Mutating a minibinder against a DUF2147 domain-containing protein

The target is a DUF2147 domain-containing protein from Bacteroidales.

Target sequence: MYKMKKIIFTLLCTVLFSVPSFAQNMNSKGDNIIGEYLYVKKEGDSKIRISKAADGTYTAQVFWVANALDKNGNKRKDVKNKDKNLRNVDLDKVVIIKGLKYDAEDKEWGDADIYDPSSGKIYDVDIEFKDAKTLEVYGNIWGIGKTVYWKKIK

Starting binder: SKEAEAAILALYQSQVATLNQQLPIPIAAALAKNGGKVTPGFKEDKADIEQEFKDILAEVTQDYKDKLQ

Predicted complex (target, then binder):
Amino acid sequence: MYKMKKIIFTLLCTVLFSVPSFAQNMNSKGDNIIGEYLYVKKEGDSKIRISKAADGTYTAQVFWVANALDKNGNKRKDVKNKDKNLRNVDLDKVVIIKGLKYDAEDKEWGDADIYDPSSGKIYDVDIEFKDAKTLEVYGNIWGIGKTVYWKKIK
Amino acid sequence: SKEAEAAILALYQSQVATLNQQLPIPIAAALAKNGGKVTPGFKEDKADIEQEFKDILAEVTQDYKDKLQ
Repeated sequence: MYKMKKIIFTLLCTVLFSVPSFAQNMNSKGDNIIGEYLYVKKEGDSKIRISKAADGTYTAQVFWVANALDKNGNKRKDVKNKDKNLRNVDLDKVVIIKGLKYDAEDKEWGDADIYDPSSGKIYDVDIEFKDAKTLEVYGNIWGIGKTVYWKKIK
Repeated sequence: SKEAEAAILALYQSQVATLNQQLPIPIAAALAKNGGKVTPGFKEDKADIEQEFKDILAEVTQDYKDKLQ
């Protein structure tokens, strides 16, 4: 089991295994991912809203970015998008995940892609709560994995 | 330490090997999308795929350099 490999060196881990954590509680229901999140990064912070679509999957959309305007006072656009038709979308309106599915057996969200406007890259994504207010967002592109954290703000 | 640097190098080498193993997969898919033929559409797709490979390799290489500091 993946989670047991991380804590094999302490007898106190048995106590932690017998007591549900806030992360385990948050990961027990698919709708718990719904909310607003802060993603802090060197290139500029962003805020992401996760909502439930009509088909029961989840959508993540940027709704705020720290550097929303260019030098001319115009909204910065998703200019690195490989789809030319999407390059005119405001950076503070980009949909970055569509069709995210909750897996009740594994207690995580996945089976979807995440788009990064800062690089134009698309990652396979898996998401779970690390604690009550922190999403661990794991992206994989061409077999290269990266983890980032989104802090729940609402 | 020398052990930490060796582990960082090993990770980098593993990531580069992974990228090289993955590169043929999207190229083969692009060829299939174009009916198994080298069309202008395939050439454009292949160029985009190869550019993405270069971008990811550059990022992986920069991460390696950053870890050595």

All structures here, and the binding outcomes judged from them, are computed rather than measured.

The first candidate puts tryptophan in place of the binder's Phe53, in helix 2. The takeaway is that predicted binding holds steady. Either aromatic ring rests against target Trp142, so the larger one seems to fit without adding anything. A salt bridge from binder Glu59 to target Lys146 drops out, and the starting design remains the running best.

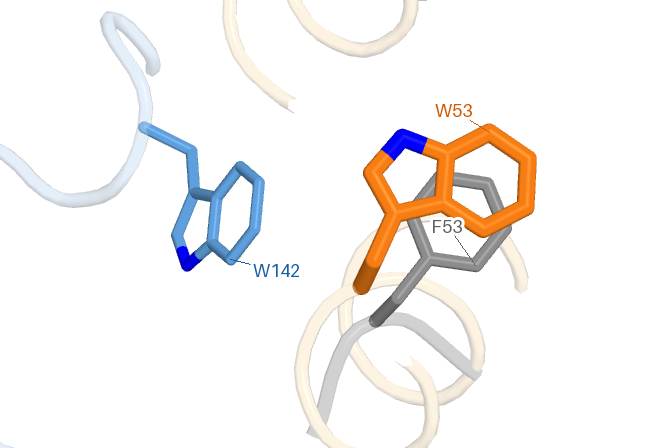
Tryptophan in place of Phe53 near target Trp142, with the old side chain gray, the new one orange and the target blue. In every panel, a dashed line is a polar contact in that particular model; the discussion ignores those that don't recur across predictions.

With leucine in place of Glu59, in the binder's helix 2, the predicted result is a gain over the running best. The glutamate forms salt bridges with target Lys121 and Lys146, whereas leucine lies against target Ser119. Target Lys121 now pairs with binder Glu52 and touches binder Asp55 instead of Ile56, while Glu52 loses its hydrogen bond to target Trp142. The benefit may come from the new packing, the rearranged charges or both. Leu59 is carried forward.

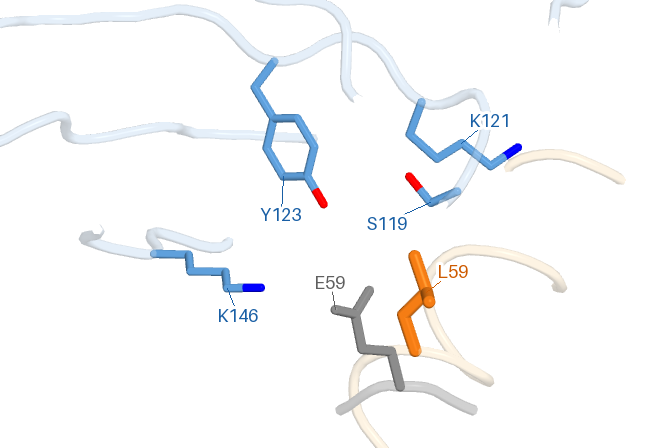
Leucine in place of Glu59, with target Ser119, Lys121, Tyr123 and Lys146.

Alanine in place of Glu52 and tyrosine in place of Ile56, both in binder helix 2, against the running best: predicted far worse. Alanine cannot keep the salt bridge to target Lys121, and tyrosine may crowd the spot where isoleucine meets target Ile141 and Trp142. The binder can no longer be placed reliably, and the two effects cannot be separated.

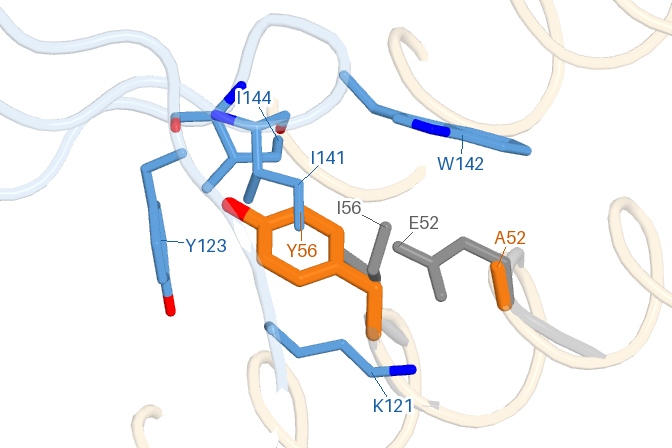
Alanine in place of Glu52 and tyrosine in place of Ile56, overlaid on the earlier pose near target Lys121, Ile141 and Trp142.

For tryptophan in place of the binder's Thr18, in helix 1, predicted binding deteriorates sharply. Threonine sits against target Gly143 and Ile144. A rigid indole may be too bulky so close to the target backbone, though there is no dependable pose to confirm it.

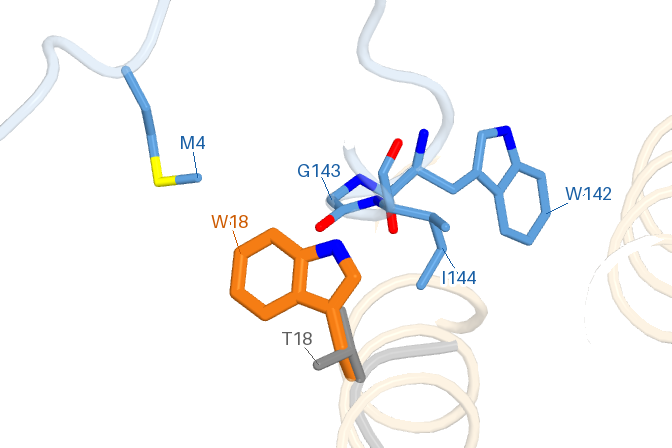
Tryptophan in place of Thr18, overlaid on the earlier pose near target Trp142, Gly143 and Ile144.

The next candidate has leucine in place of Gln15 in binder helix 1 and isoleucine in place of Glu52 in helix 2. The computed result is a large loss relative to the running best. Gln15 normally touches target Ile144, and Glu52 meets target Lys121 and Trp142. Both replacements strip away polar groups, which may be why the docking becomes uncertain.

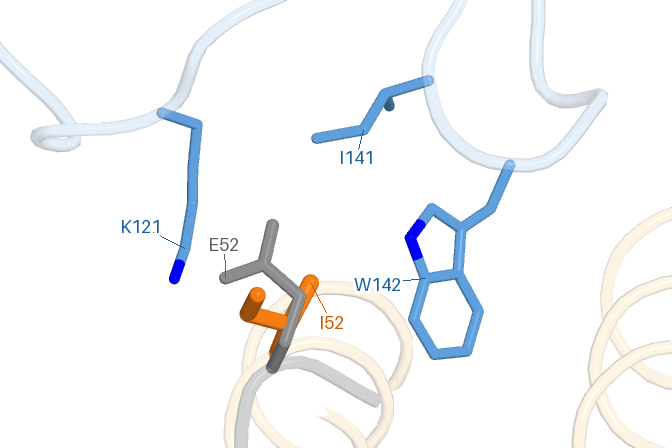
Isoleucine in place of Glu52, overlaid on the earlier pose near target Lys121, Ile141 and Trp142.

Leucine in place of the binder's Phe53, against the running best: predicted far worse. The phenyl ring that meets target Trp142 is gone, and no trustworthy arrangement emerges. Since tryptophan is tolerated here, the position seems to need a broad aromatic surface, beyond simple hydrophobicity.

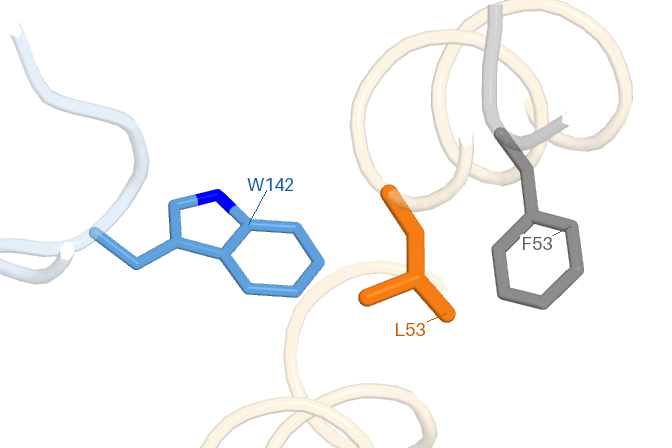
Leucine in place of Phe53, with target Trp142.

With alanine in place of Leu19 in binder helix 1 and phenylalanine in place of Leu59 in helix 2, modelled binding falls steeply. Leu19 nestles against target Trp142 and Ile144, which alanine hardly reaches. Phe59 meets target Gly145 and Lys146 instead of Ser119, and the binder shifts. Its Glu52 and Ile56 pick up target Ile141 and Ile144, respectively, but its Thr18, Glu52 and Val60 each lose packing. A hollow at position 19 is a plausible cause, though the new ring may contribute.

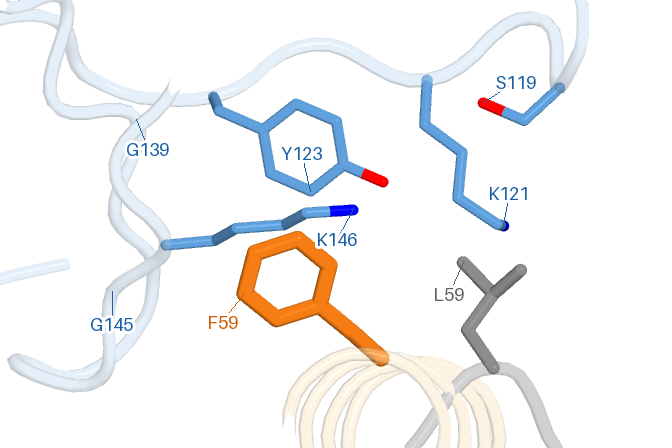
Phenylalanine in place of Leu59, with target Ser119, Lys121, Gly145 and Lys146.

Leucine in place of the binder's Glu52 is examined alone, and the prediction is a heavy loss. Leucine offers nonpolar surface to target Trp142 but has no charge for target Lys121. The binder's placement becomes unreliable, suggesting that the carboxylate matters.

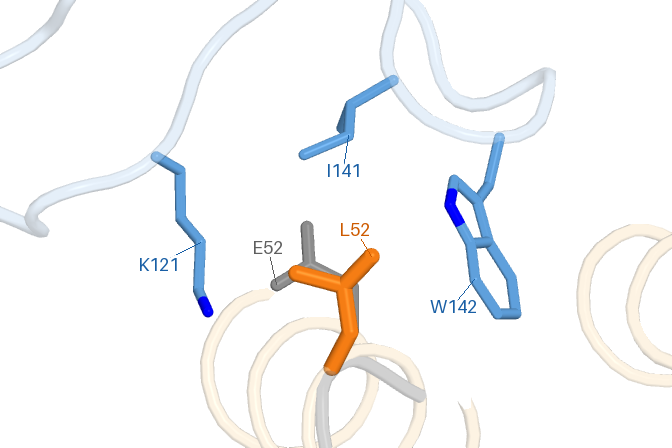
Leucine in place of Glu52, overlaid on the earlier pose near target Lys121, Ile141 and Trp142.

Glycine in place of the same Glu52, against the running best: computed to be far worse. No side chain remains to meet target Lys121 or Trp142, and the pose is unresolved. Glycine may also loosen the helix, but the missing carboxylate is common to every replacement tried here.

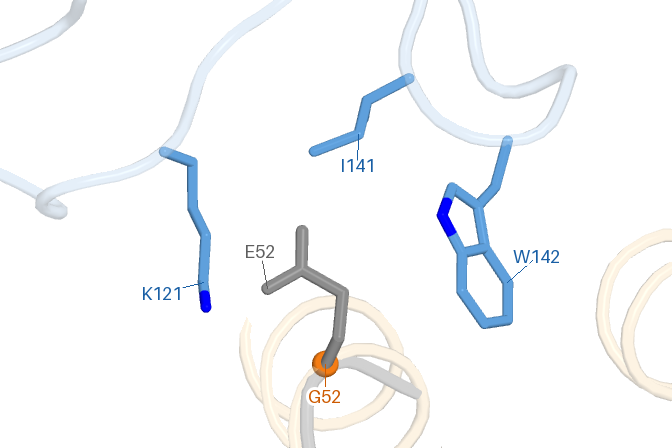
Glycine in place of Glu52, overlaid on the earlier pose near target Lys121, Ile141 and Trp142.

For methionine in place of Thr18 and lysine in place of Pro26, both in binder helix 1, the takeaway is that predicted binding improves. Position 18 still touches target Gly143 and Ile144, and position 26 still touches target Trp142, so the contacts do not explain the gain. Flexible methionine may fit more snugly, and removing proline may steady the helix, but neither mutation is tested alone. Both join Leu59 in the running best.

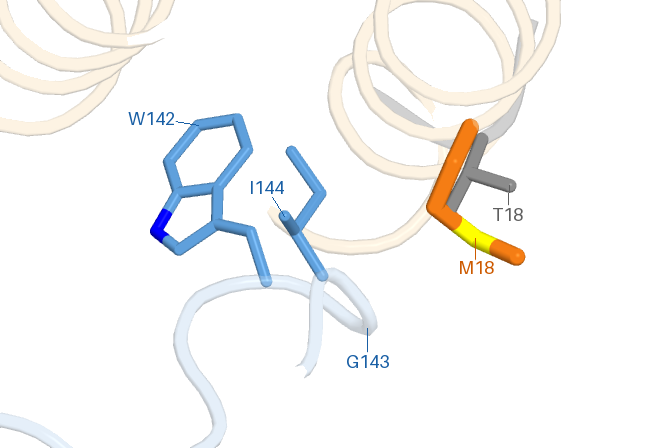
Methionine in place of Thr18, with target Trp142, Gly143 and Ile144.

Aspartate in place of Ala58, in binder helix 2, gives a predicted loss relative to the running best. Neither residue makes lasting contact with the target, yet binder Val60 parts from target Ile144. Aspartate favors helices less than alanine does, so the effect may be indirect.

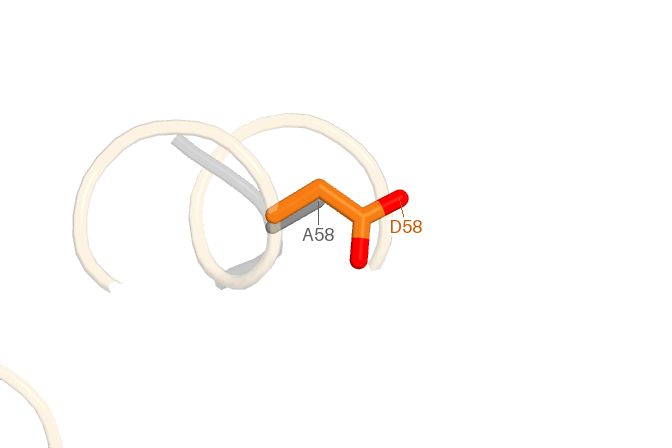
Aspartate in place of Ala58, with no target residue near enough to draw.

Phenylalanine in place of the binder's Met18 and glutamate in place of its Ile56, against the running best: predicted far worse. Phe18 keeps target Ile144 but loses Gly143, while Glu56 keeps target Ile141 but loses Trp142. The binder moves, bringing its Glu52 to target Ile141 and drawing its Asp55 and Leu59 off target Lys121 and Ser119. A stiff ring by the loop and a charge among nonpolar side chains could each be costly.

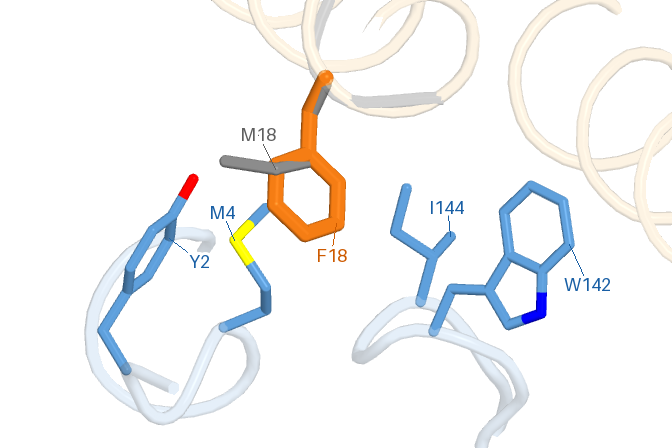
Phenylalanine in place of Met18 near target Trp142 and Ile144, with the old binder overlaid on the new pose.

With valine in place of the binder's Gln15, expected binding deteriorates greatly. Glutamine lies along target Ile144, whereas the variant has no well-defined pose. Valine, like the leucine tried earlier, is shorter and nonpolar, so reach or polarity may matter even beside a hydrophobic partner.

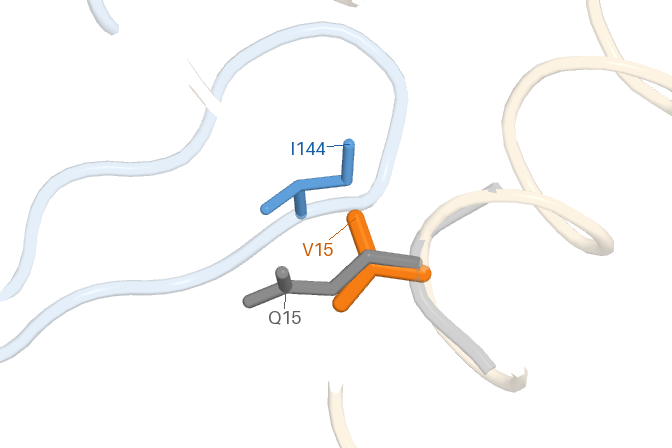
Valine in place of Gln15, overlaid on the earlier pose near target Ile144.

Another candidate combines methionine in place of Gln22 in binder helix 1 with phenylalanine in place of Leu59. The modelled result is a large loss. Met22 retains the contact with target Trp142, but Phe59 leaves target Ser119 without finding a stable partner, and binder Val60 loses target Ile144. Both candidates carrying Phe59 fare badly, though neither isolates it.

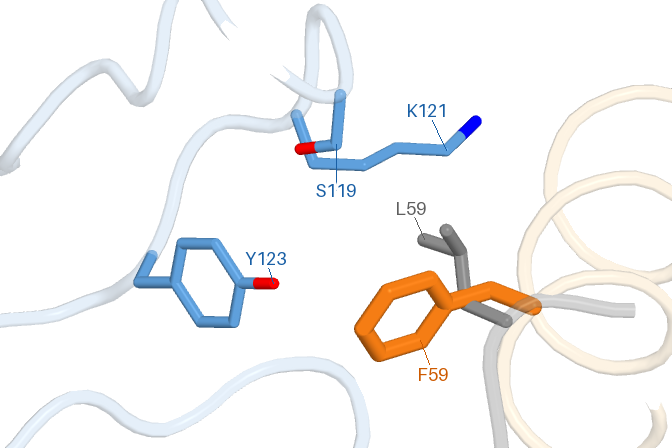
Phenylalanine in place of Leu59, with target Ser119, Lys121 and Tyr123.

Alanine in place of Lys26 in binder helix 1 and tryptophan in place of Ile49 in helix 2, against the running best: predicted far worse. Both original residues touch target Trp142. Trimming one and enlarging the other may distort its pocket, but the complex is too uncertain to show how.

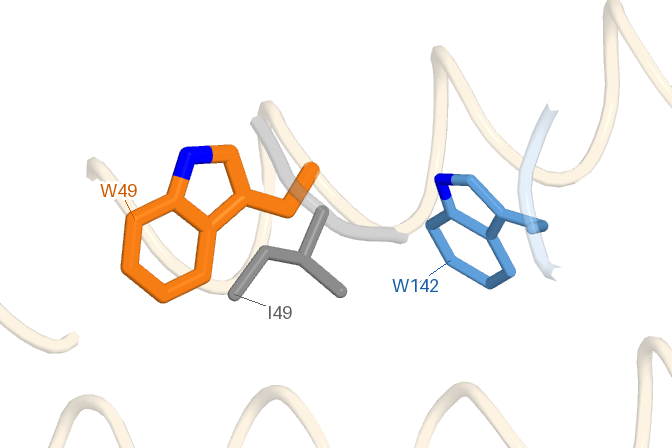
Tryptophan in place of Ile49, overlaid on the earlier pose near target Trp142.

For lysine in place of Gln51, in binder helix 2, predicted binding is about unchanged. Neither side chain consistently reaches the target, which probably explains why the added charge is tolerated. The running best keeps Gln51.

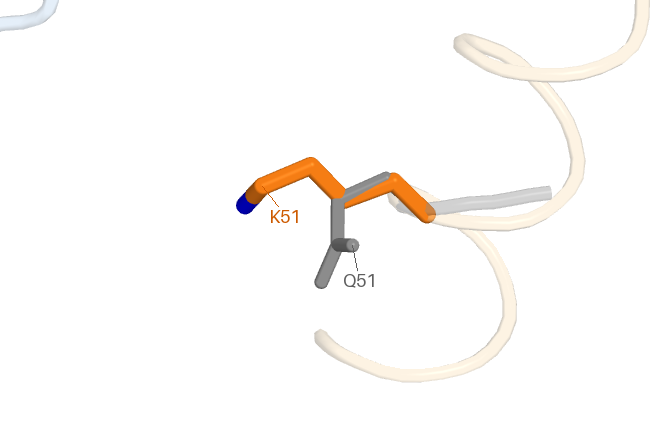
Lysine in place of Gln51, with no target residue near enough to draw.

Phenylalanine in place of the binder's Lys26, together with leucine in place of its Ile56, gives a computed loss relative to the running best. Both still touch target Trp142, and Leu56 keeps target Ile141, but binder Val60 slips off target Ile144. The altered shapes may disturb neighboring packing, although neither mutation can be singled out.

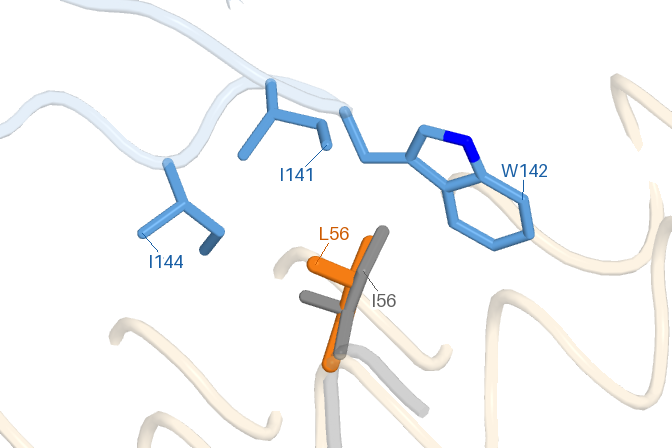
Leucine in place of Ile56, with target Ile141, Trp142 and Ile144.

The best design overall carries Met18, Lys26 and Leu59. It is predicted to bind far better than the start, with a confidently modelled interface.

Final binder: SKEAEAAILALYQSQVAMLNQQLPIKIAAALAKNGGKVTPGFKEDKADIEQEFKDILALVTQDYKDKLQ

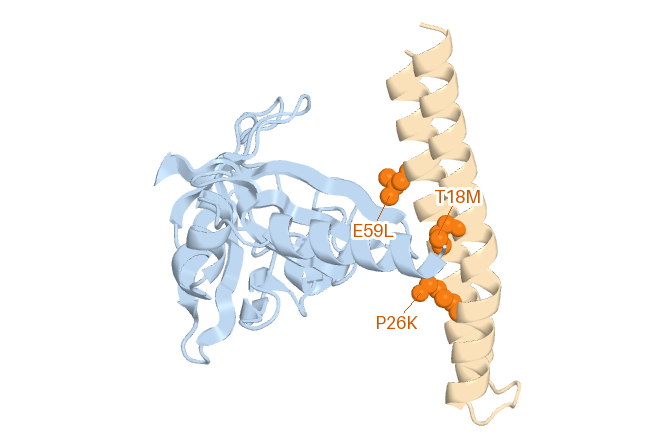
The final complex, with the target pale blue, the binder pale orange and the changed side chains as orange spheres.

The predictions favor two helices enclosing the target's hydrophobic stretch from Ile141 to Ile144. Target Trp142 is central, surrounded by binder Leu19, Gln22, Leu23, Lys26, Ile49, Glu52, Phe53 and Ile56, while binder Gln15, Met18, Leu19 and Val60 cover target Ile144. On the binder, they favor an aromatic ring at 53, glutamine at 15, leucine at 59, methionine at 18 together with lysine at 26, and the original aliphatic residues at 19, 49 and 56. They also favor glutamate at 52, which in the final model hydrogen-bonds to target Trp142 while binder Asp55 supplies the salt bridge to target Lys121.

The predictions argue against removing the binder's carboxylate at 52, and against tryptophan at 18, valine at 15, leucine at 53 or aspartate at 58. With less certainty, because these mutations come paired with others, they also discourage shrinking 19, enlarging 49, replacing Ile56, or putting phenylalanine at 18, 26 or 59.